# Minibinder variants against a phage head-tail joining protein

The target is a phage head-tail joining protein.

Target sequence: MNCTNAMSRMNKRVTLQSLTQTEDGQGGFTDSWGNVASTWAEIMPMKGYERMQAMQLQTPLTHKVMIRYRAGVTNAMRLLYGERVLHIKEVINENEEGRFLRLLCVEKNPVS

Starting binder sequence: HLSKKERKRQRLRYMRQLRRLLKRVKRALRIYDRLFDRLERIYNNNKGRMSKRQKRRLKRAESIAEKISLILLLMSFDIIEELAELAAQ

A model of the two together, with the target as the first chain:
Amino acid sequence: MNCTNAMSRMNKRVTLQSLTQTEDGQGGFTDSWGNVASTWAEIMPMKGYERMQAMQLQTPLTHKVMIRYRAGVTNAMRLLYGERVLHIKEVINENEEGRFLRLLCVEKNPVS
Amino acid sequence: HLSKKERKRQRLRYMRQLRRLLKRVKRALRIYDRLFDRLERIYNNNKGRMSKRQKRRLKRAESIAEKISLILLLMSFDIIEELAELAAQ
Repeated sequence: MNCTNAMSRMNKRVTLQSLTQTEDGQGGFTDSWGNVASTWAEIMPMKGYERMQAMQLQTPLTHKVMIRYRAGVTNAMRLLYGERVLHIKEVINENEEGRFLRLLCVEKNPVS
Repeated sequence: HLSKKERKRQRLRYMRQLRRLLKRVKRALRIYDRLFDRLERIYNNNKGRMSKRQKRRLKRAESIAEKISLILLLMSFDIIEELAELAAQ
């Protein structure tokens, strides 16, 4: 175990977004993603046996993200990390010593 | 060349050192969690009387406390994992 690795893993700034519906002026709505907050995060790709297990179960999860606790985070939200988009699929509150959330995410490519 | 009994004694001593370190990391984590909450309360209580520059400085301090808290949490997980590996030997 290397405690120095924790410091090097920690320096990602992400933007939490929620789905917002906006009237389009034509009697309908346009869906758009609105910013809720920016926060520090650890972003870890799923690797090894986790990836093999996900493929065996056909689970699309690609990343685990850790952030400080924030009320109102749901699996209908997503994270922006630069140009990359991570959709939240599961929110786990597992930190008993402080208030933190683990987010299980799927990275969606803005496919051509 | 260490005997099996000597290797076990060294492992247990190392585990005690890690448990002490874990307690210190957890204490620091609580301090920075409380600091973040205090900074946020100060901001919310005074933002109507604060300049744009003062708001920016206080929010920067909040962000720093947030980052430190997350680093300490991840350190605690690393120490817990090491203890679990040692206990399984």

Every structure and outcome here is computed, and none has been measured.

## Leu70Val

Is the Leu70Val candidate predicted to outperform the starting design at binding?

Prediction: No, it underperforms badly, so the starting design remains the incumbent, the best so far. Binder Leu70, on helix 2, nestles against target Trp40, Ala41, Met66 and Phe100. With valine, the model finds no reliable pose. A shorter side chain that branches near the backbone probably cannot fill this hydrophobic patch.

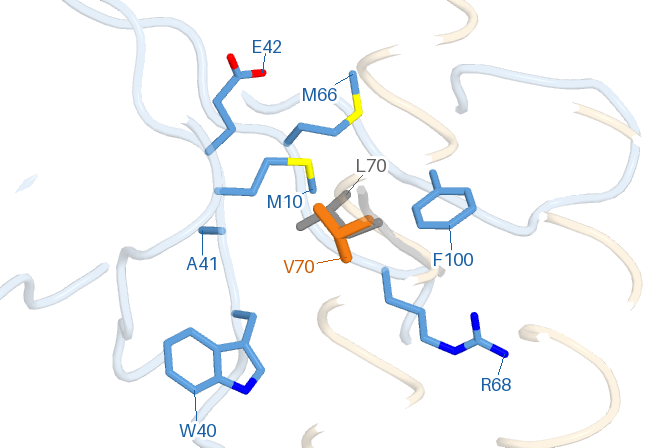
Leu70Val, with the old side chain gray, the new one orange, and target residues including Trp40, Met66 and Phe100 blue. Each close-up shows one of several predicted models, with close polar atoms joined by dashes; the text follows the consensus of the predictions, so the two can differ.

## Leu29Phe and Leu70Gln

How does Leu29Phe with Leu70Gln stack up against the incumbent on modelled binding?

Prediction: Far behind it. Binder Leu29, on helix 1, shares target Phe100 with Leu70, and the edited binder cannot be placed with confidence. Burying a polar glutamine may be costly, and phenylalanine may crowd its neighbours, but the two effects cannot be separated.

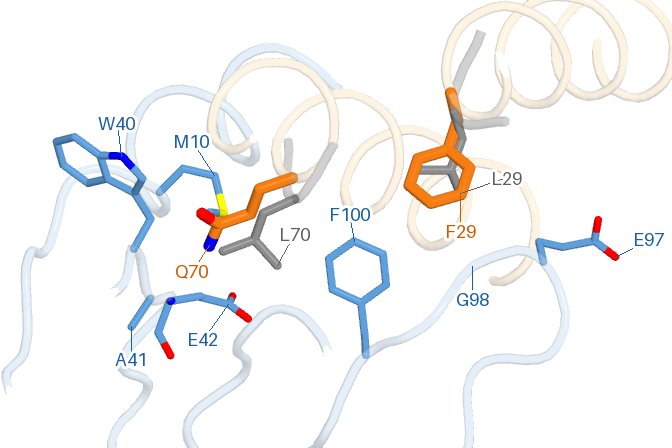
Leu29Phe and Leu70Gln laid onto the incumbent's pose, near target Trp40, Glu97 and Phe100.

## Asp37Ser and Ser63Asp

Are Asp37Ser and Ser63Asp together expected to weaken or strengthen the binder's grip?

Prediction: They weaken it. Binder Asp37, on helix 1, forms a salt bridge with target Arg68, while Ser63, on helix 2, hydrogen-bonds to target Trp40. The candidate's pose is uncertain. Either removing the first charge or adding one beside Trp40 could be responsible.

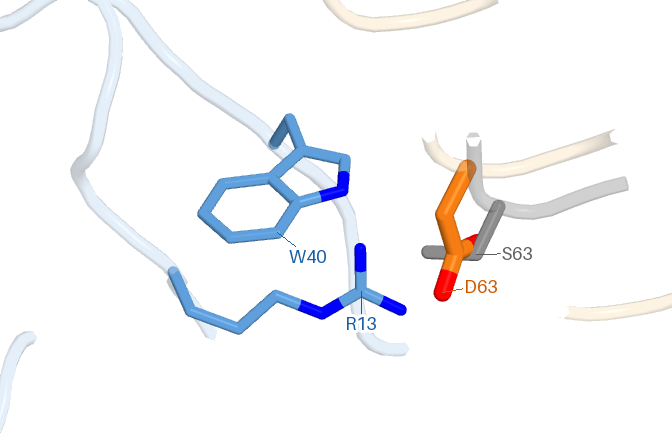
Ser63Asp beside target Arg13 and Trp40.

## Phe77Leu

Does Phe77Leu outperform the incumbent in predicted binding?

Prediction: No, they perform alike, and phenylalanine stays. Binder Phe77, on helix 2, rests against target Met66, which leucine only grazes. An aromatic ring therefore seems optional when another sizeable hydrophobic side chain takes its place.

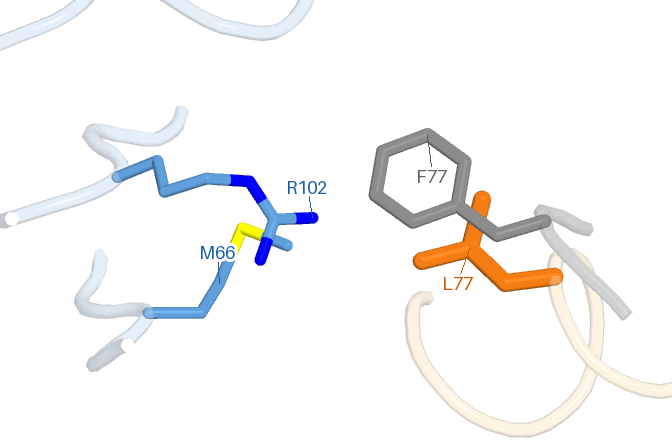
Phe77Leu beside target Met66 and Arg102.

## Leu74Asn

Where does Leu74Asn stand against the incumbent on computed binding?

Prediction: Far behind it. Binder Leu74, a helical turn from Leu70, lies against target Met10 and Glu42. Asparagine yields no dependable pose. Its short, polar side chain is probably a poor partner for methionine and the carbon stem of glutamate.

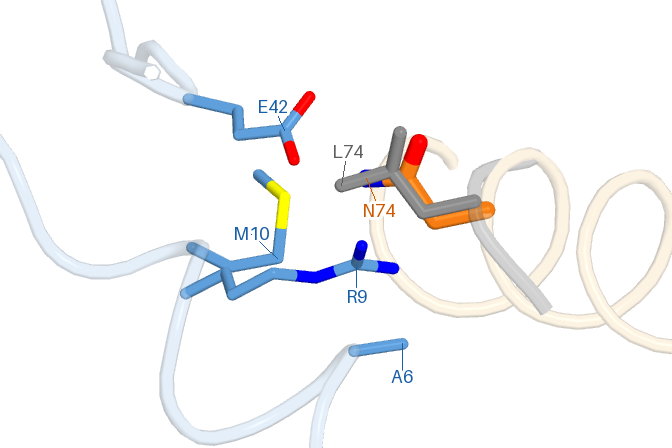
Leu74Asn laid onto the incumbent's pose, near target Arg9, Met10 and Glu42.

## Glu66Tyr

Does Glu66Tyr loosen or tighten the predicted grip?

Prediction: It loosens it greatly. Binder Glu66, on helix 2, forms a salt bridge with target Arg13, hydrogen-bonds to Thr39 and leans on Thr39, Trp40 and Arg68. The tyrosine candidate has no trustworthy placement, plausibly because a bulky neutral ring cannot replace a charge in such close surroundings.

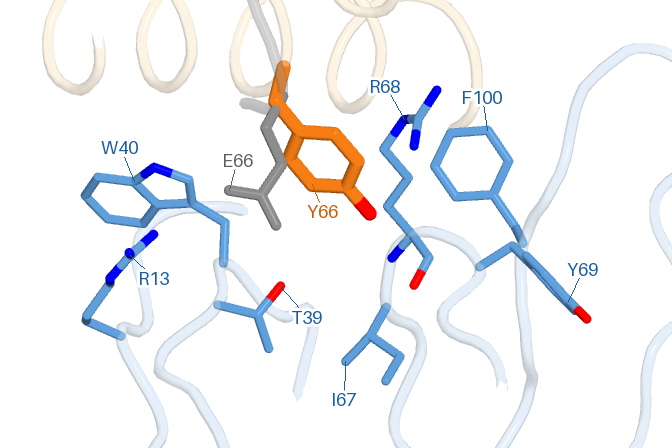
Glu66Tyr laid onto the incumbent's pose, among target Arg13, Thr39, Trp40 and Arg68.

## Asp33Pro

Is Asp33Pro expected to bind better than the incumbent?

Prediction: No, it does far worse. Binder Asp33 pairs with the positive charge of target Arg68, and proline leaves the complex unresolved. Proline lacks both the charge and a backbone hydrogen-bond donor, so it may distort helix 1 as well as remove the salt bridge.

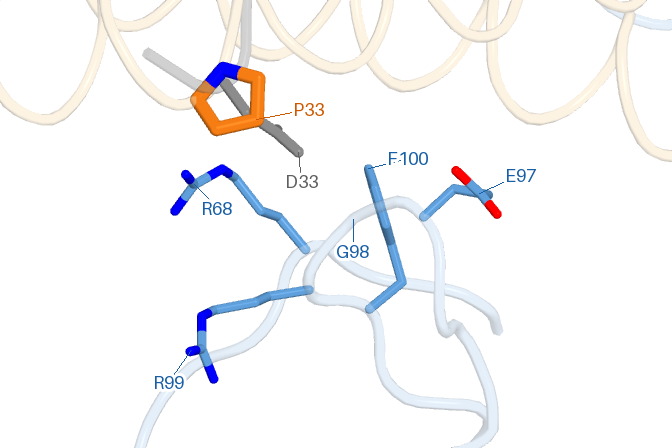
Asp33Pro laid onto the incumbent's pose, near target Arg68 and Arg99.

## Asp33Trp and Leu73Tyr

How does Asp33Trp with Leu73Tyr compare with the incumbent on modelled binding?

Prediction: It falls far behind. Binder Asp33 bridges to target Arg68, and Leu73, on helix 2, sits against target Met66 and Phe100. No convincing pose emerges with the two aromatic replacements. Lost charge or added bulk could explain this, though neither edit can be blamed individually.

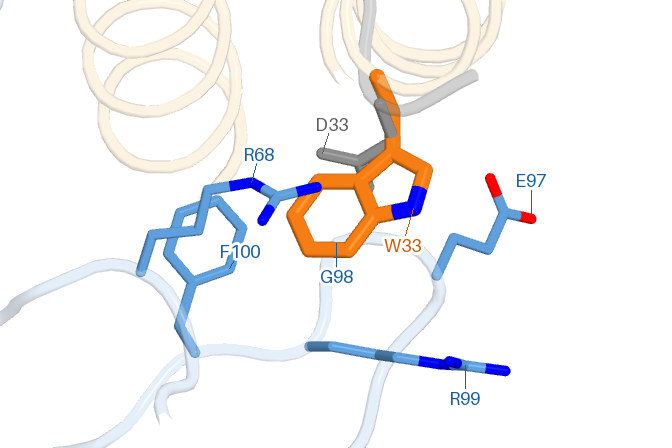
Asp33Trp near target Arg68, Arg99 and Phe100.

## Phe77Val

Does Phe77Val weaken or strengthen the computed hold on the target?

Prediction: It weakens it. Binder Phe77 contacts target Met66, whereas valine leaves the pose in doubt. Since leucine is tolerated here, valine may be too short, or its branching less suited to a helix.

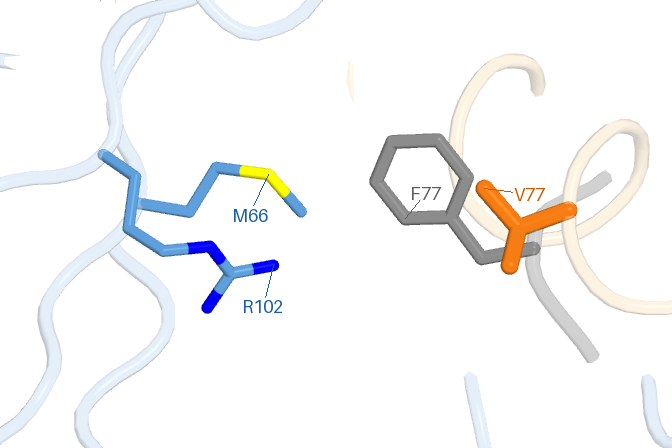
Phe77Val beside target Met66 and Arg102.

## Leu70Ile

Does Leu70Ile beat the incumbent at predicted binding?

Prediction: No, it loses by a wide margin. Isoleucine matches binder Leu70 in size and hydrophobicity, yet gives no reliable fit against target Trp40, Ala41, Met66 and Phe100. Like valine, it branches at the first side-chain carbon, which suggests that shape matters here.

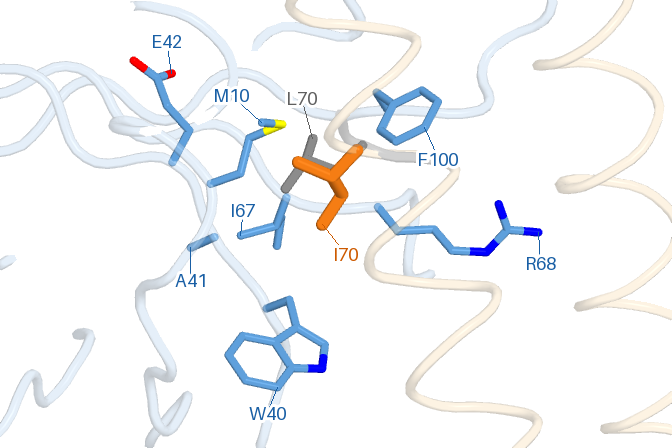
Leu70Ile among target Met10, Trp40, Ala41 and Phe100.

## Asp37Tyr and Met75Trp

How does Asp37Tyr with Met75Trp stack up against the incumbent on computed binding?

Prediction: Ahead of it, and both edits are carried forward. Binder position 37 trades its salt bridge with target Arg68 for glancing contact with Arg68 and Tyr69. On helix 2, Met75 skims target Ala6, while Trp75 skims Met1.

Elsewhere, binder Lys67 gains a backbone hydrogen bond to target Asn11, and Leu70 settles against target Asn11 and Arg68. Binder Phe36 and Glu66 lose their packing with Arg68, as does Leu73 with target Met66. The benefit may come from this rearrangement, since the new side chains' faint contacts explain little. Neither edit can be credited alone.

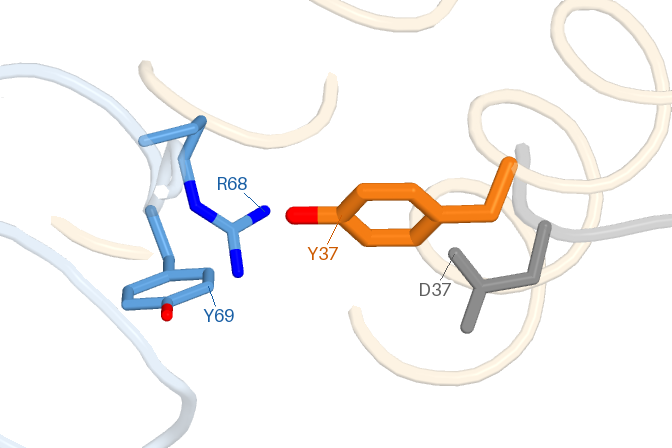
Asp37Tyr beside target Arg68 and Tyr69.

## Ser76Val

Is Ser76Val expected to weaken or strengthen the new incumbent's grip?

Prediction: It weakens it sharply and is set aside. Binder Ser76, on helix 2, only brushes target Glu97, and valine gives no credible pose. So slight a contact does not explain so large a loss.

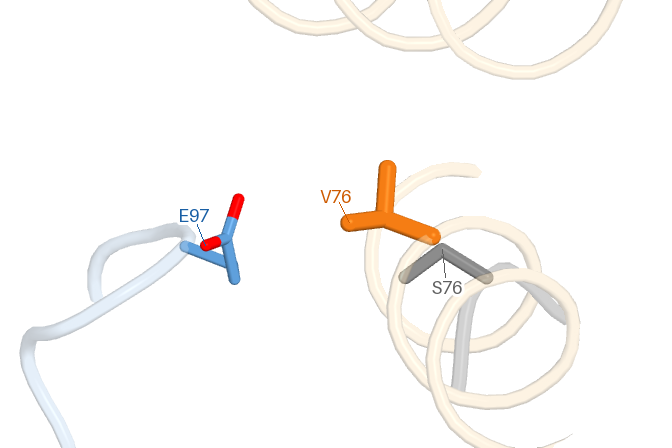
Ser76Val beside target Glu97.

## Asp33His and Glu82Val

Does Asp33His with Glu82Val outperform the incumbent in modelled binding?

Prediction: No, it underperforms severely. Binder Asp33 still pairs with target Arg68, while Glu82, on helix 2, hardly reaches target Met1. The candidate's placement is uncertain. Losing the salt bridge is a plausible cause, but the second edit removes a negative charge too.

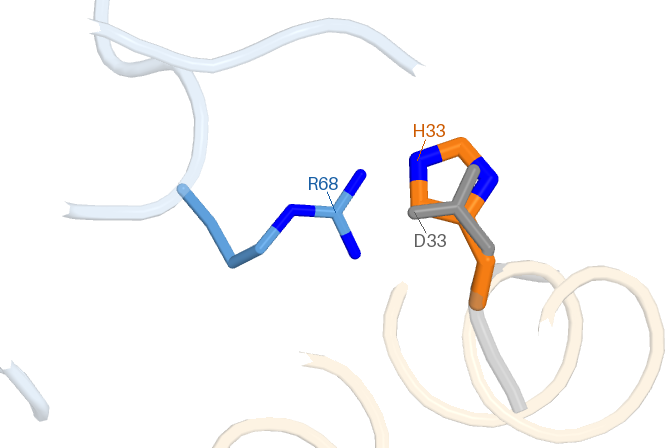
Asp33His laid onto the incumbent's pose, beside target Arg68.

## Leu29Ser

Where does Leu29Ser stand against the incumbent on predicted binding?

Prediction: Far ahead, and it becomes the incumbent. Binder Leu29 lies against target Glu97 before the edit, whereas serine hydrogen-bonds to target Arg99. Binder Asp33 gains packing and a salt bridge with that arginine, and Leu18 meets target Met1. A small polar side chain probably makes room for Arg99 along helix 1.

This apparently outweighs losing binder Lys26's salt bridge with target Glu97, along with backbone-mediated hydrogen bonds from binder Glu66 to target Trp40 and binder Lys67 to target Asn11.

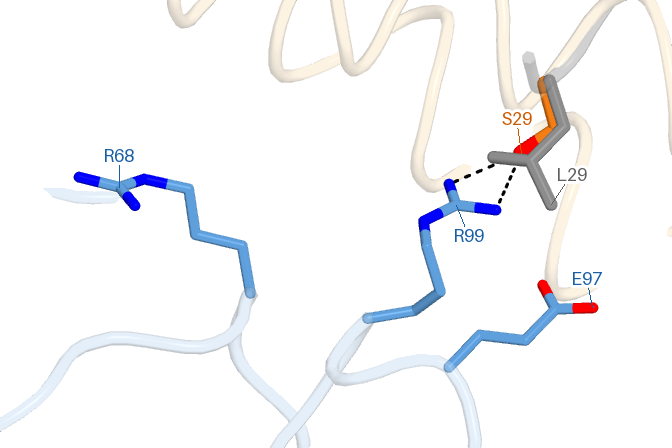
Leu29Ser near target Arg68, Glu97 and Arg99.

## Leu70Met

Does Leu70Met loosen or tighten the modelled grip?

Prediction: It tightens it, and the edit is kept. In the incumbent, binder Leu70 contacts target Met10 and Arg68. Methionine retains both and also reaches target Met66 and Ile67. Binder Tyr37 closes on Arg68, although Leu73 loses contact with Met66. A flexible, unbranched hydrophobic chain seems to follow this surface better than the branched ones.

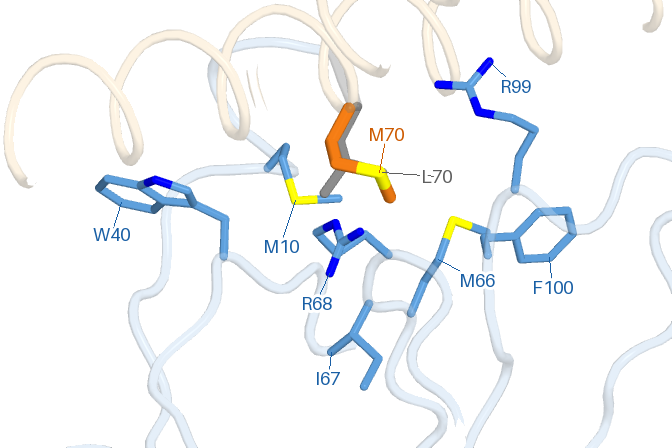
Leu70Met among target Met10, Met66, Ile67 and Arg68.

## Ser63Ala

Is Ser63Ala predicted to outperform the incumbent at binding?

Prediction: No, they are roughly level, so serine stays. Alanine at binder position 63 loses the side-chain hydrogen bond to target Trp40 but preserves the backbone one, while binder Leu73 gains contact with target Arg99. The hydroxyl appears dispensable.

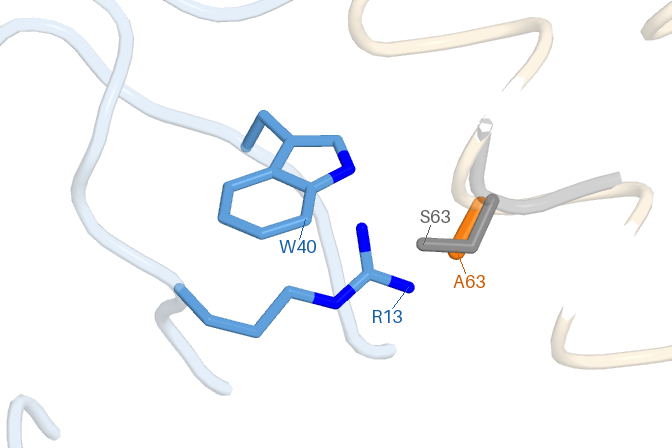
Ser63Ala beside target Arg13 and Trp40.

## Which design ranks highest?

The design carrying Leu29Ser, Asp37Tyr, Leu70Met and Met75Trp leads the series, with predicted binding far better than the start's and a confidently modelled interface.

Final sequence: HLSKKERKRQRLRYMRQLRRLLKRVKRASRIYDRLFYRLERIYNNNKGRMSKRQKRRLKRAESIAEKISMILLLWSFDIIEELAELAAQ

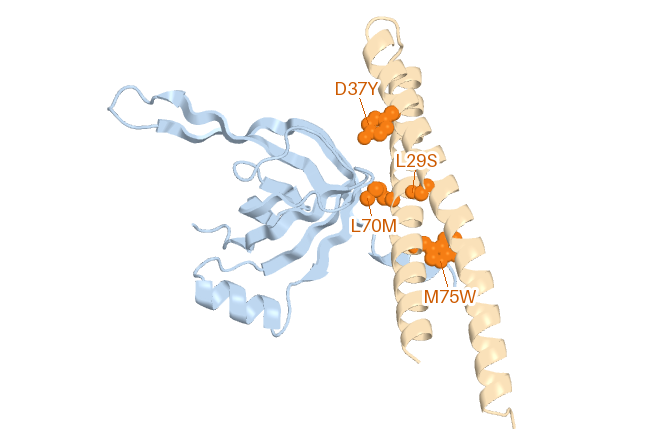
The whole final complex, with the target pale blue, the binder pale orange and side chains that differ from the start as orange spheres.

## What does this target want from a binder?

The predictions favor a hydrophobic stripe along binder helix 2, where positions 70, 71, 73, 74 and 77 cover target Met10, Met66 and Phe100. At 70, methionine leads, followed by leucine. Leucine suits 74, and 77 accepts phenylalanine or leucine.

Around that stripe, they favor polar partners for the target's arginines: binder Glu66 for Arg13, Asp78 for Arg9, and Asp33 with a small Ser29 for Arg99. Binder Tyr37 and Trp75, supported only as a pair, end up packing and hydrogen-bonding with target Arg68 and the target's N-terminus, respectively. Binder position 63 takes serine or alanine.

The predictions argue against valine or isoleucine at binder position 70, asparagine at 74, valine at 76 or 77, tyrosine at 66 and proline at 33. Every candidate that replaces Asp33 fares much worse, though each also introduces a helix breaker or a second edit.